A nanobody against a DUF3572 family protein

The target is a DUF3572 family protein from an unclassified Thermopetrobacter: MGAGMKHKGMPDAEVSAALALRALEWLLRDDGRRERFMAMTGCGPEDLRAAAEAPWLLVAVLDYLLGDESLLLAFCADCDIAPDMPRLAHLRLTRS

The starting nanobody is: EVQLVESGGGLVQAGGSLRLSCVASGISVSTGIWAWYRQPPGNERDWVATIVGDWPLYADSVKGRFTVSRDNAKNTLYLQMNSLEPEDTATYYCWDMINNIWGQGTLVTVSS

Structure prediction before any mutation:
Amino acid sequence: MGAGMKHKGMPDAEVSAALALRALEWLLRDDGRRERFMAMTGCGPEDLRAAAEAPWLLVAVLDYLLGDESLLLAFCADCDIAPDMPRLAHLRLTRS
Amino acid sequence: EVQLVESGGGLVQAGGSLRLSCVASGISVSTGIWAWYRQPPGNERDWVATIVGDWPLYADSVKGRFTVSRDNAKNTLYLQMNSLEPEDTATYYCWDMINNIWGQGTLVTVSS
């Protein structure tokens, strides 16, 4: 049985969304990470408020992390997340 | 000025239920991204639940037992906690993620 490696497969949509929200939380809890995220993505408080009703925010957060390997690895280390899970979550959330 | 005030914590026996409230002032709970976190004694804060629009999301450890919701008329976020266990003992905080404003916390103690 493949029980020991099952969590390494493709996460479902809810797991993927939870991961993206954990990433957003991690970015916004630190003032420096918050400022850089908003500056680099062009997402300000208005955009974040608007995104409360849209799934594109979760994808944007993962895009941001996947574009910066050192930041991605820091997130994974701080939150005890397998390093390939953000990419897999991004794939799940970008599929129709 | 945005302020968040949690209430509803207390001592409860394992298997019991509590509902926490987070009353917001200076901002509407009807928009934005809102979260509940908890900090067990001597530990870091752990994510519990988030509500984004009409979409609630939960940590695996509380899924099926906890429900996050909001009442726009009372400008209040709720965390309904059922089937409580001693491991749920923590100070619970609500968080306005967009404005980076935290409440002062409300203590939940679950006895066995």

The site is largely helical. It offers nonpolar side chains, including Leu21, Leu24, Leu48 and Ala52, among the charged Arg22, Glu25, Arg29, Arg34 and Arg49. The nanobody meets it with all three binding loops (CDR1, CDR2 and CDR3) and with its framework residues Tyr37 and Trp47. Numbering runs sequentially along each chain and follows no antibody scheme.

Every structure and outcome here is a computed prediction, with no laboratory measurement behind it. Each mutant is made from the best design so far, the incumbent, and replaces it only by ranking better.

1. Valine 52 to isoleucine, together with isoleucine 98 to arginine, ranks far worse. In the starting binder, Val52 of CDR2 rests on target Leu21 and Ala52, while Ile98 of CDR3 lies against target Pro45, Leu48 and Arg49. The mutant cannot be placed reliably, so its contacts are unknown. Repulsion between the new arginine and Arg49 is plausible, but this pair alone cannot show which swap is responsible.

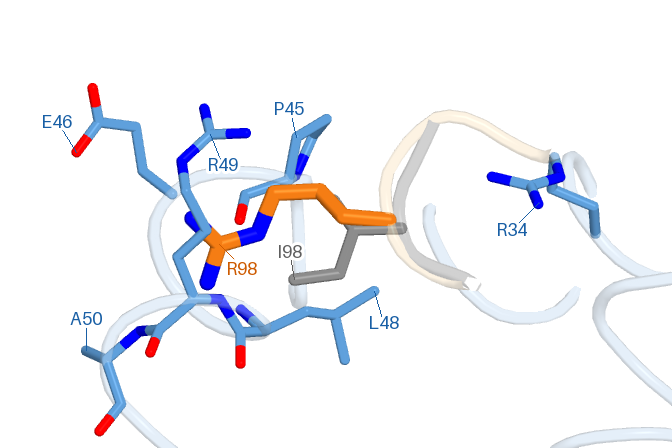
Isoleucine 98 to arginine, overlaid on the earlier pose near target Pro45, Leu48 and Arg49, with the old side chain gray, the new one orange and target residues blue. The close-ups each come from a single predicted structure, whose polar contacts are dashed; only those that persist from model to model count as bonds in the text.

2. With glycine 32 to phenylalanine and tryptophan 95 to methionine, predicted binding is greatly reduced. Gly32 of CDR1 grazes target Arg49 and Ala52, and Trp95 of CDR3 leans on target Arg29. No dependable arrangement emerges for the mutant. The new ring may lack room, the lost ring may be needed, or both.

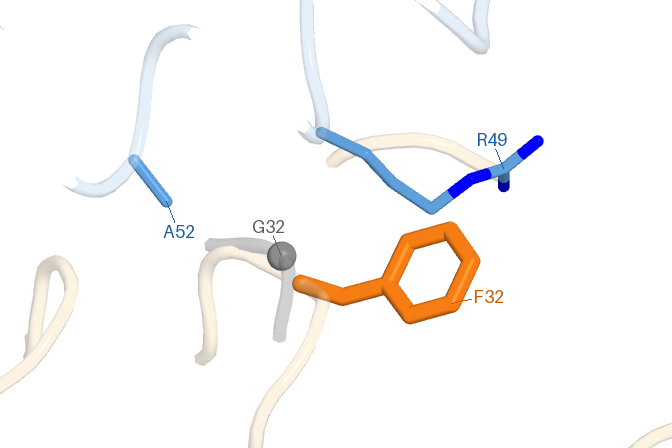
Glycine 32 to phenylalanine, overlaid on the earlier pose beside target Arg49 and Ala52.

3. Tryptophan 55 to phenylalanine with isoleucine 98 to serine leaves predicted binding essentially unchanged, and neither swap is kept. The CDR2 ring trades contact with target Ala17 for Glu14, Ala18 and Leu21. The serine loses target Pro45 but still meets Leu48 and Arg49, and hydrogen-bonds to the Leu48 backbone. Further hydrogen bonds join binder Gly32 to target Arg49 and binder Thr50 to target Glu25, so polar gains may offset the smaller side chains.

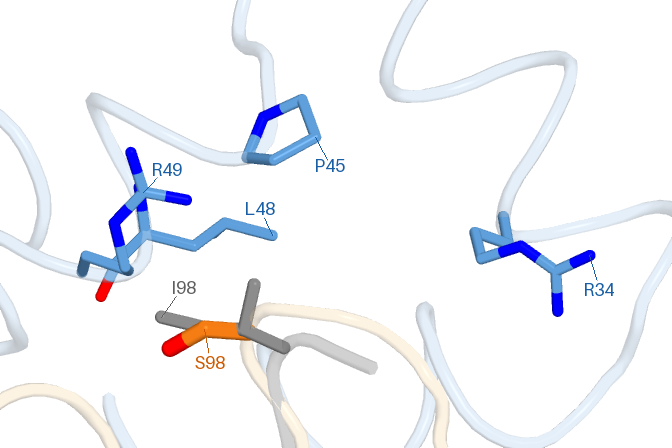
Isoleucine 98 to serine, with target Arg34, Pro45, Leu48 and Arg49.

4. The mutant carrying glycine 32 to alanine and leucine 57 to phenylalanine is predicted to bind worse. Both swaps add bulk close to the target, the first beside Arg49 and Ala52, the second against Leu21. Crowding is a possible cause, but the mutant's placement is too uncertain to show it.

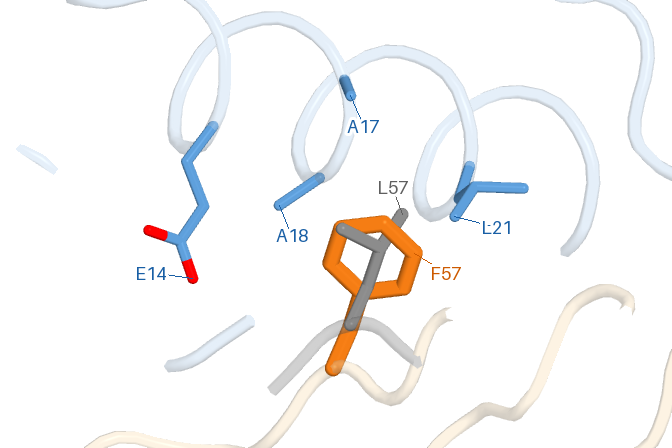
Leucine 57 to phenylalanine, with target Glu14, Ala17, Ala18 and Leu21.

5. Isoleucine 33 to methionine plus aspartate 54 to glycine ranks better and becomes the incumbent. Where the CDR1 isoleucine touches target Leu24, the longer, unbranched methionine also reaches Leu48 and Ala52. Binder position 54 has no consistent partner before or after. Fuller coverage of the nonpolar patch could explain the gain, although the glycine may also help by letting CDR2 turn more easily.

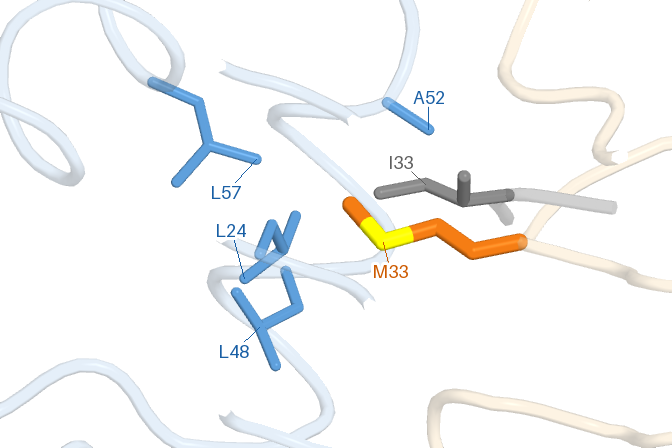
Isoleucine 33 to methionine, among target Leu24, Leu48, Ala52 and Leu57.

6. After serine 28 to threonine and threonine 31 to glycine, predicted binding is improved, and both swaps are carried forward. Binder position 28, previously without a regular partner, now hydrogen-bonds to target Arg49 through backbone and side chain. Position 31 gives up most of its contact with that arginine, and binder Leu57 gains target Arg22. CDR1 seems to profit from exchanging packing for hydrogen bonds, though the share of each swap is unknown.

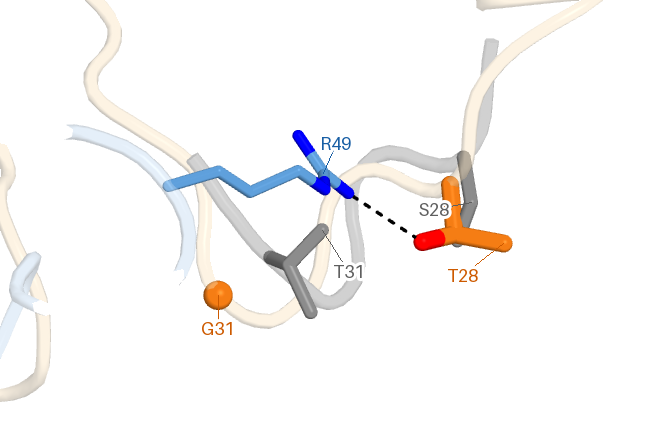
Threonine 31 to glycine and serine 28 to threonine, beside target Arg49.

7. Glycine 54 to aspartate, combined with methionine 97 to leucine, ranks far worse. The glycine's faint contact with target Glu53 disappears. In CDR3, leucine preserves the methionine's contact with target Glu25 and its backbone hydrogen bond to Arg34, but misses Leu28. Binder Met33 also loses target Leu48. Thinner coverage of the target's leucines may contribute, as may a less adaptable CDR2.

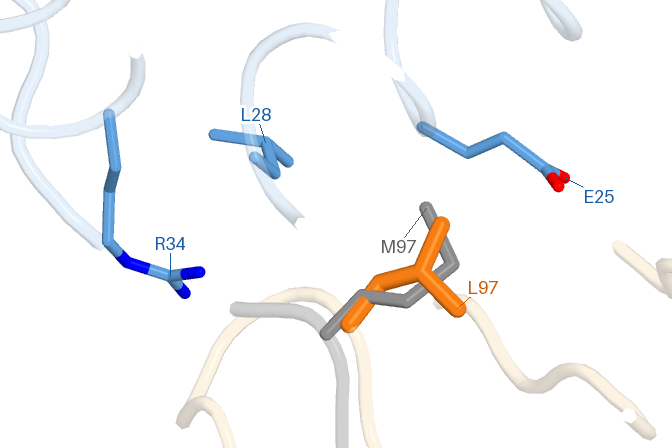
Methionine 97 to leucine, with target Glu25, Leu28 and Arg34.

8. Isoleucine 98 to aspartate, on its own, sharply reduces predicted binding. The backbone hydrogen bond to target Arg34 and the contact with Arg49 survive, but Pro45 and Leu48 are lost and no salt bridge forms. Since serine is tolerated here in mutant 3, albeit with a second swap, the likely trouble is a charge stripped of water beside nonpolar groups, more than the loss of bulk.

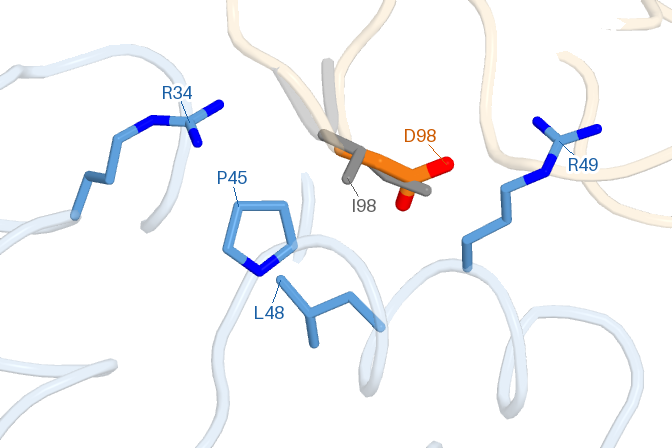
Isoleucine 98 to aspartate, with target Arg34, Pro45, Leu48 and Arg49.

9. Asparagine 99 to aspartate is predicted to bind better and gives a new incumbent. The asparagine only brushes target Arg34 and Pro45, whereas the aspartate forms a salt bridge with Arg49. The two side chains are nearly the same shape, so the gain most likely comes from charge. An acid that is costly at binder position 98 thus helps one residue along, where it pairs with the arginine.

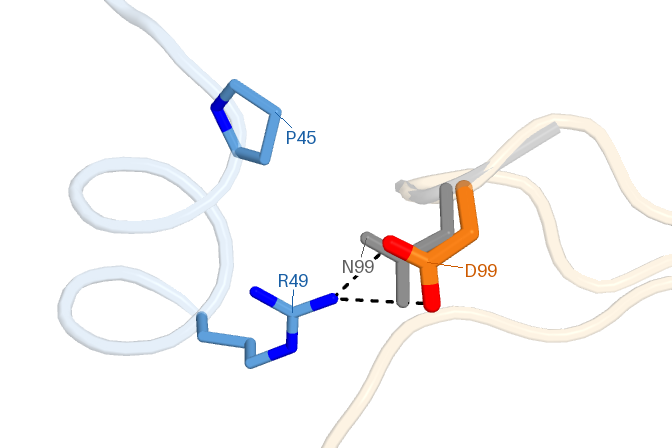
Asparagine 99 to aspartate, with target Pro45 and Arg49.

10. Glycine 54 to aspartate with aspartate 99 to asparagine ranks worse. The salt bridge gives way to glancing contacts with target Arg34, Pro45 and Arg49, and new packing of binder Ile27 against Arg49 does not make up the difference. This agrees with the preceding mutant. Position 54 holds no lasting contact in either form, so any part it plays is not evident at the interface.

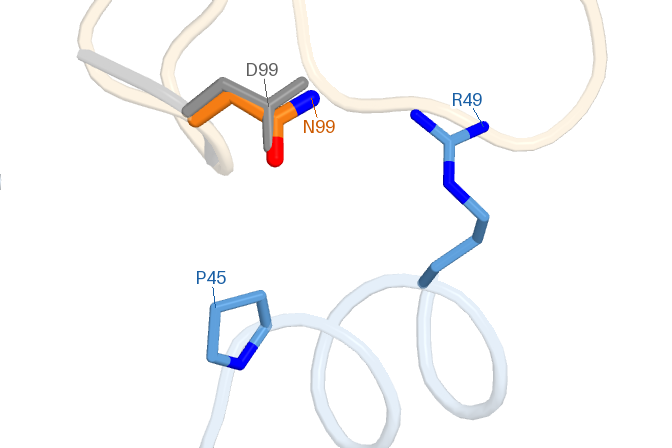
Aspartate 99 to asparagine, with target Pro45 and Arg49.

11. For leucine 57 to valine and methionine 97 to leucine, predicted binding is reduced. The shorter valine keeps target Ala18 and Leu21 but no longer reaches Arg22. This time the leucine at 97 retains all the methionine's partners, although binder Trp102 parts from target Arg29. Lost reach at 57 is a reasonable explanation, but the swap at 97 is shared with mutant 7 and may also cost something.

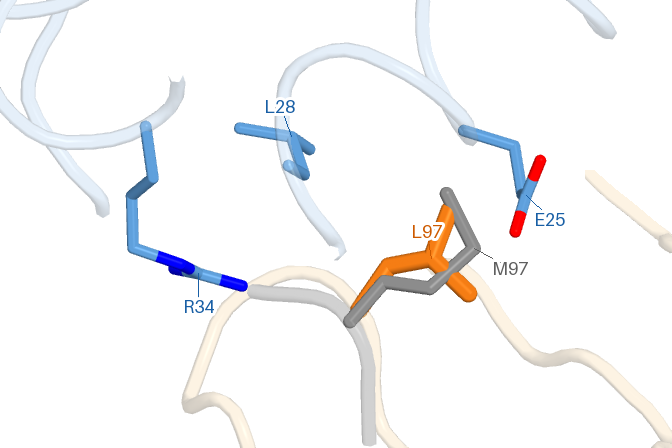
Methionine 97 to leucine, beside target Glu25, Leu28 and Arg34.

12. Valine 52 to isoleucine alone ranks about level with the incumbent, which stays. Either side chain sits against target Leu21 and Ala52, so the extra carbon appears to fit without adding anything useful. This casts suspicion on the arginine in mutant 1, although that mutant has a different background.

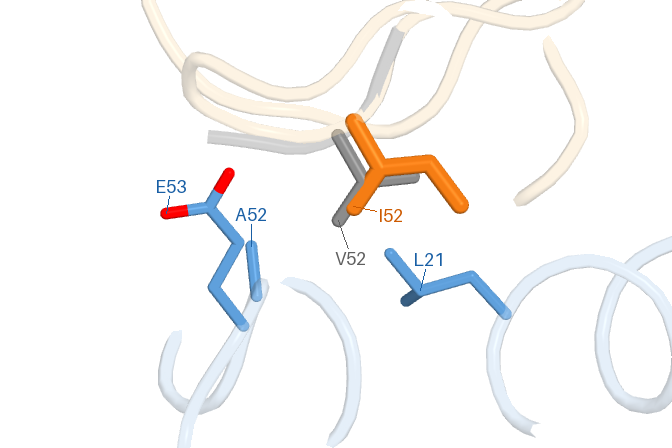
Valine 52 to isoleucine, with target Leu21, Ala52 and Glu53.

13. Pairing valine 52 to isoleucine with aspartate 99 to phenylalanine gives a mutant predicted to bind far worse. The first swap is neutral alone and again keeps its contacts, which points to the second. The phenylalanine settles on target Pro45 but cannot form the salt bridge to Arg49. Binder Ile27 and Thr28 pick up contacts with that arginine, apparently a poor substitute for an opposite charge.

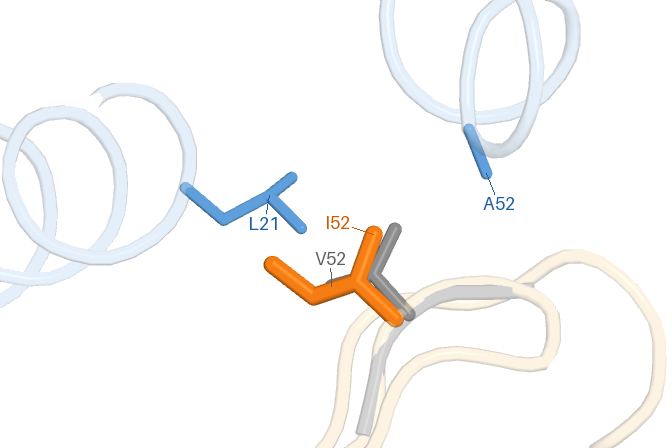
Valine 52 to isoleucine, beside target Leu21 and Ala52.

14. Isoleucine 27 to leucine with asparagine 100 to valine ranks far worse. Binder position 27 loses a marginal contact with target Arg49. The valine still lies against target Arg34 but cannot make the asparagine's hydrogen bond to Asp31. Nearby, binder Met97 and Ile98 lose their backbone bonds to Arg34, and binder Trp95 leaves target Glu25. Asn100 may therefore help hold CDR3 in place, though its effect is not isolated.

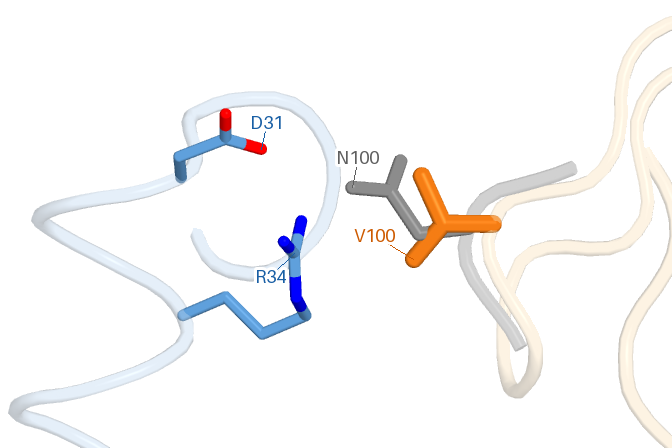
Asparagine 100 to valine, with target Asp31 and Arg34.

15. Valine 52 to isoleucine together with proline 56 to methionine improves predicted binding, and both swaps enter the incumbent. The isoleucine keeps target Leu21 and Ala52 as partners. Because it makes no difference alone, the gain appears to need the methionine. Neither residue at 56 consistently touches the target, so the contacts offer no explanation. Removing proline's backbone constraint may let CDR2 settle more favorably.

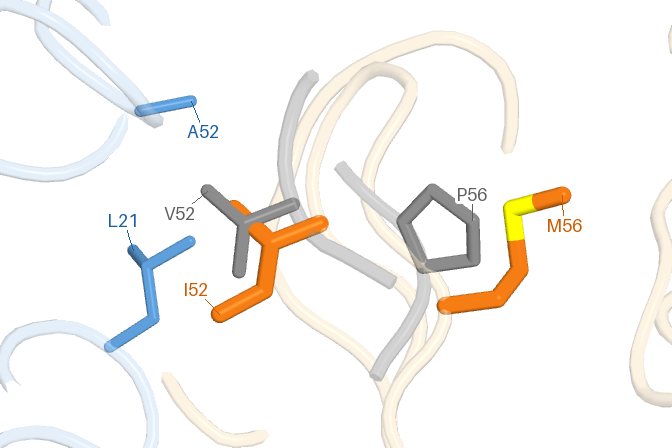
Valine 52 to isoleucine and proline 56 to methionine, with target Leu21 and Ala52.

16. Leucine 57 to lysine is predicted to bind much worse. The leucine fits against target Ala18, Leu21 and Arg22, whereas the lysine brings a positive charge near Arg22 and Arg29. Despite some new contacts elsewhere, binder Met33 loses target Leu48 and Ala52, and binder Tyr37 loses its hydrogen bond to target Glu25. Repulsion and lost packing probably combine to unsettle the wider interface.

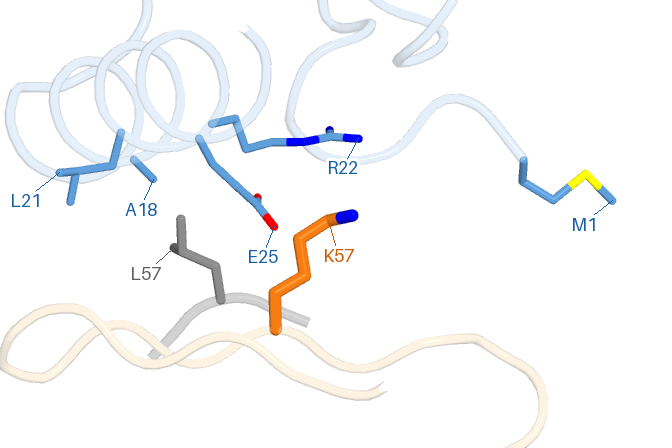
Leucine 57 to lysine, with target Ala18, Leu21, Arg22 and Glu25.

17. With tryptophan 55 to phenylalanine and asparagine 100 to tryptophan, predicted binding is greatly reduced. The smaller ring at 55 keeps target Ala17 and Leu21 but gives up Glu14, Ala18 and Glu53. The new tryptophan spreads over target Arg29, Asp30, Asp31 and Arg34, without the hydrogen bond to Asp31. Binder Trp95 loses target Glu25 and Leu28, and binder Met97 its backbone bond to Arg34. The resemblance to mutant 14 suggests a displaced CDR3, though both swaps may contribute.

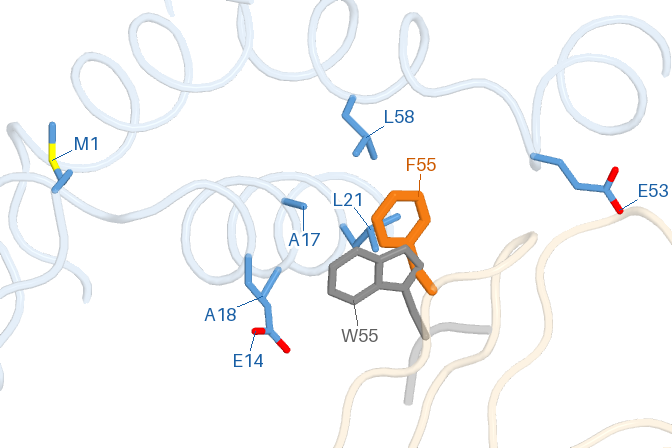
Tryptophan 55 to phenylalanine, with target Glu14, Ala17, Ala18, Leu21 and Glu53.

18. Threonine 50 to tyrosine plus asparagine 100 to aspartate ranks far worse. The threonine scarcely reaches target Glu25, while the tyrosine hydrogen-bonds to it and also meets Arg22. However, binder Tyr37 loses its packing against target Glu25 and Arg29, and binder Ile52 loses target Ala52. The aspartate gains a salt bridge to target Arg34 but faces the like charge of Asp31, formerly a hydrogen-bond partner. Crowding, repulsion or both may outweigh the new bonds.

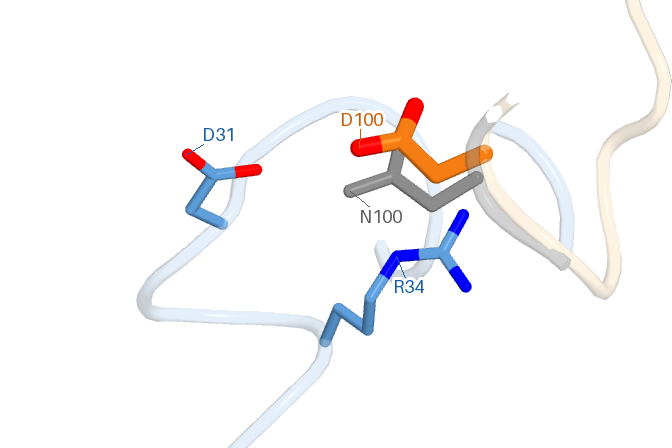
Asparagine 100 to aspartate, with target Asp31 and Arg34.

The best design overall is mutant 15: EVQLVESGGGLVQAGGSLRLSCVASGITVSGGMWAWYRQPPGNERDWVATIIGGWMLYADSVKGRFTVSRDNAKNTLYLQMNSLEPEDTATYYCWDMIDNIWGQGTLVTVSS

It ranks far better than the starting nanobody, and its interface is predicted with confidence. The swaps carried forward give it Thr28, Gly31, Met33, Ile52, Gly54, Met56 and Asp99.

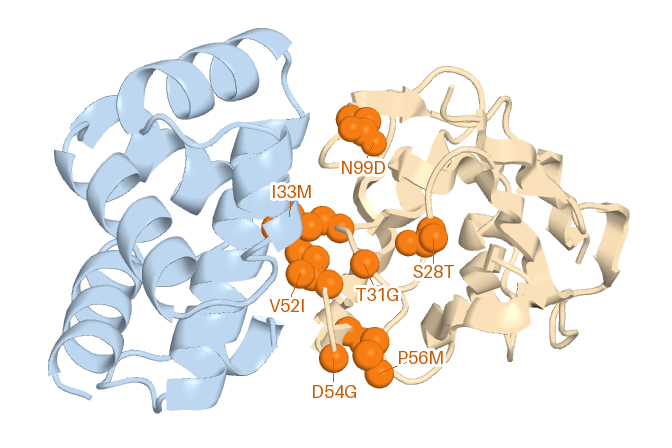
The final complex, with the target pale blue, the binder pale orange and the side chains that differ from the start shown as orange spheres.

The predictions favor a binder that covers this target's leucines with well-fitted nonpolar side chains. Binder Met33 spans target Leu24, Leu48 and Ala52. Binder Trp55, Leu57 and either valine or isoleucine at 52 gather around target Leu21. In CDR3, Trp95 and Met97 cover target Glu25 and Leu28, while Ile98 meets Pro45 and Leu48. The framework adds aromatic support, with Trp47 on target Arg22, Trp102 on target Arg29, and Tyr37 hydrogen-bonded to target Glu25.

Around this packing, the predictions favor precisely placed polar groups. The clearest case is an aspartate at binder position 99, paired with target Arg49. A small, neutral asparagine at 100 suits target Asp31 and accompanies intact CDR3 backbone bonds to target Arg34. Binder Thr28, Gly31, Gly54 and Met56 may help through loop shape, although they, like Met33, arrive only in paired swaps.

The firmest things to avoid are a positive charge at binder position 57, an acid at 98 and loss of the acid at 99. Paired swaps also argue against arginine at 98, added bulk at 32 or 50, aspartate at 54, and replacing Trp95, Met97 or Asn100. In these predictions, a new contact is of little use when it comes at the expense of established ones nearby.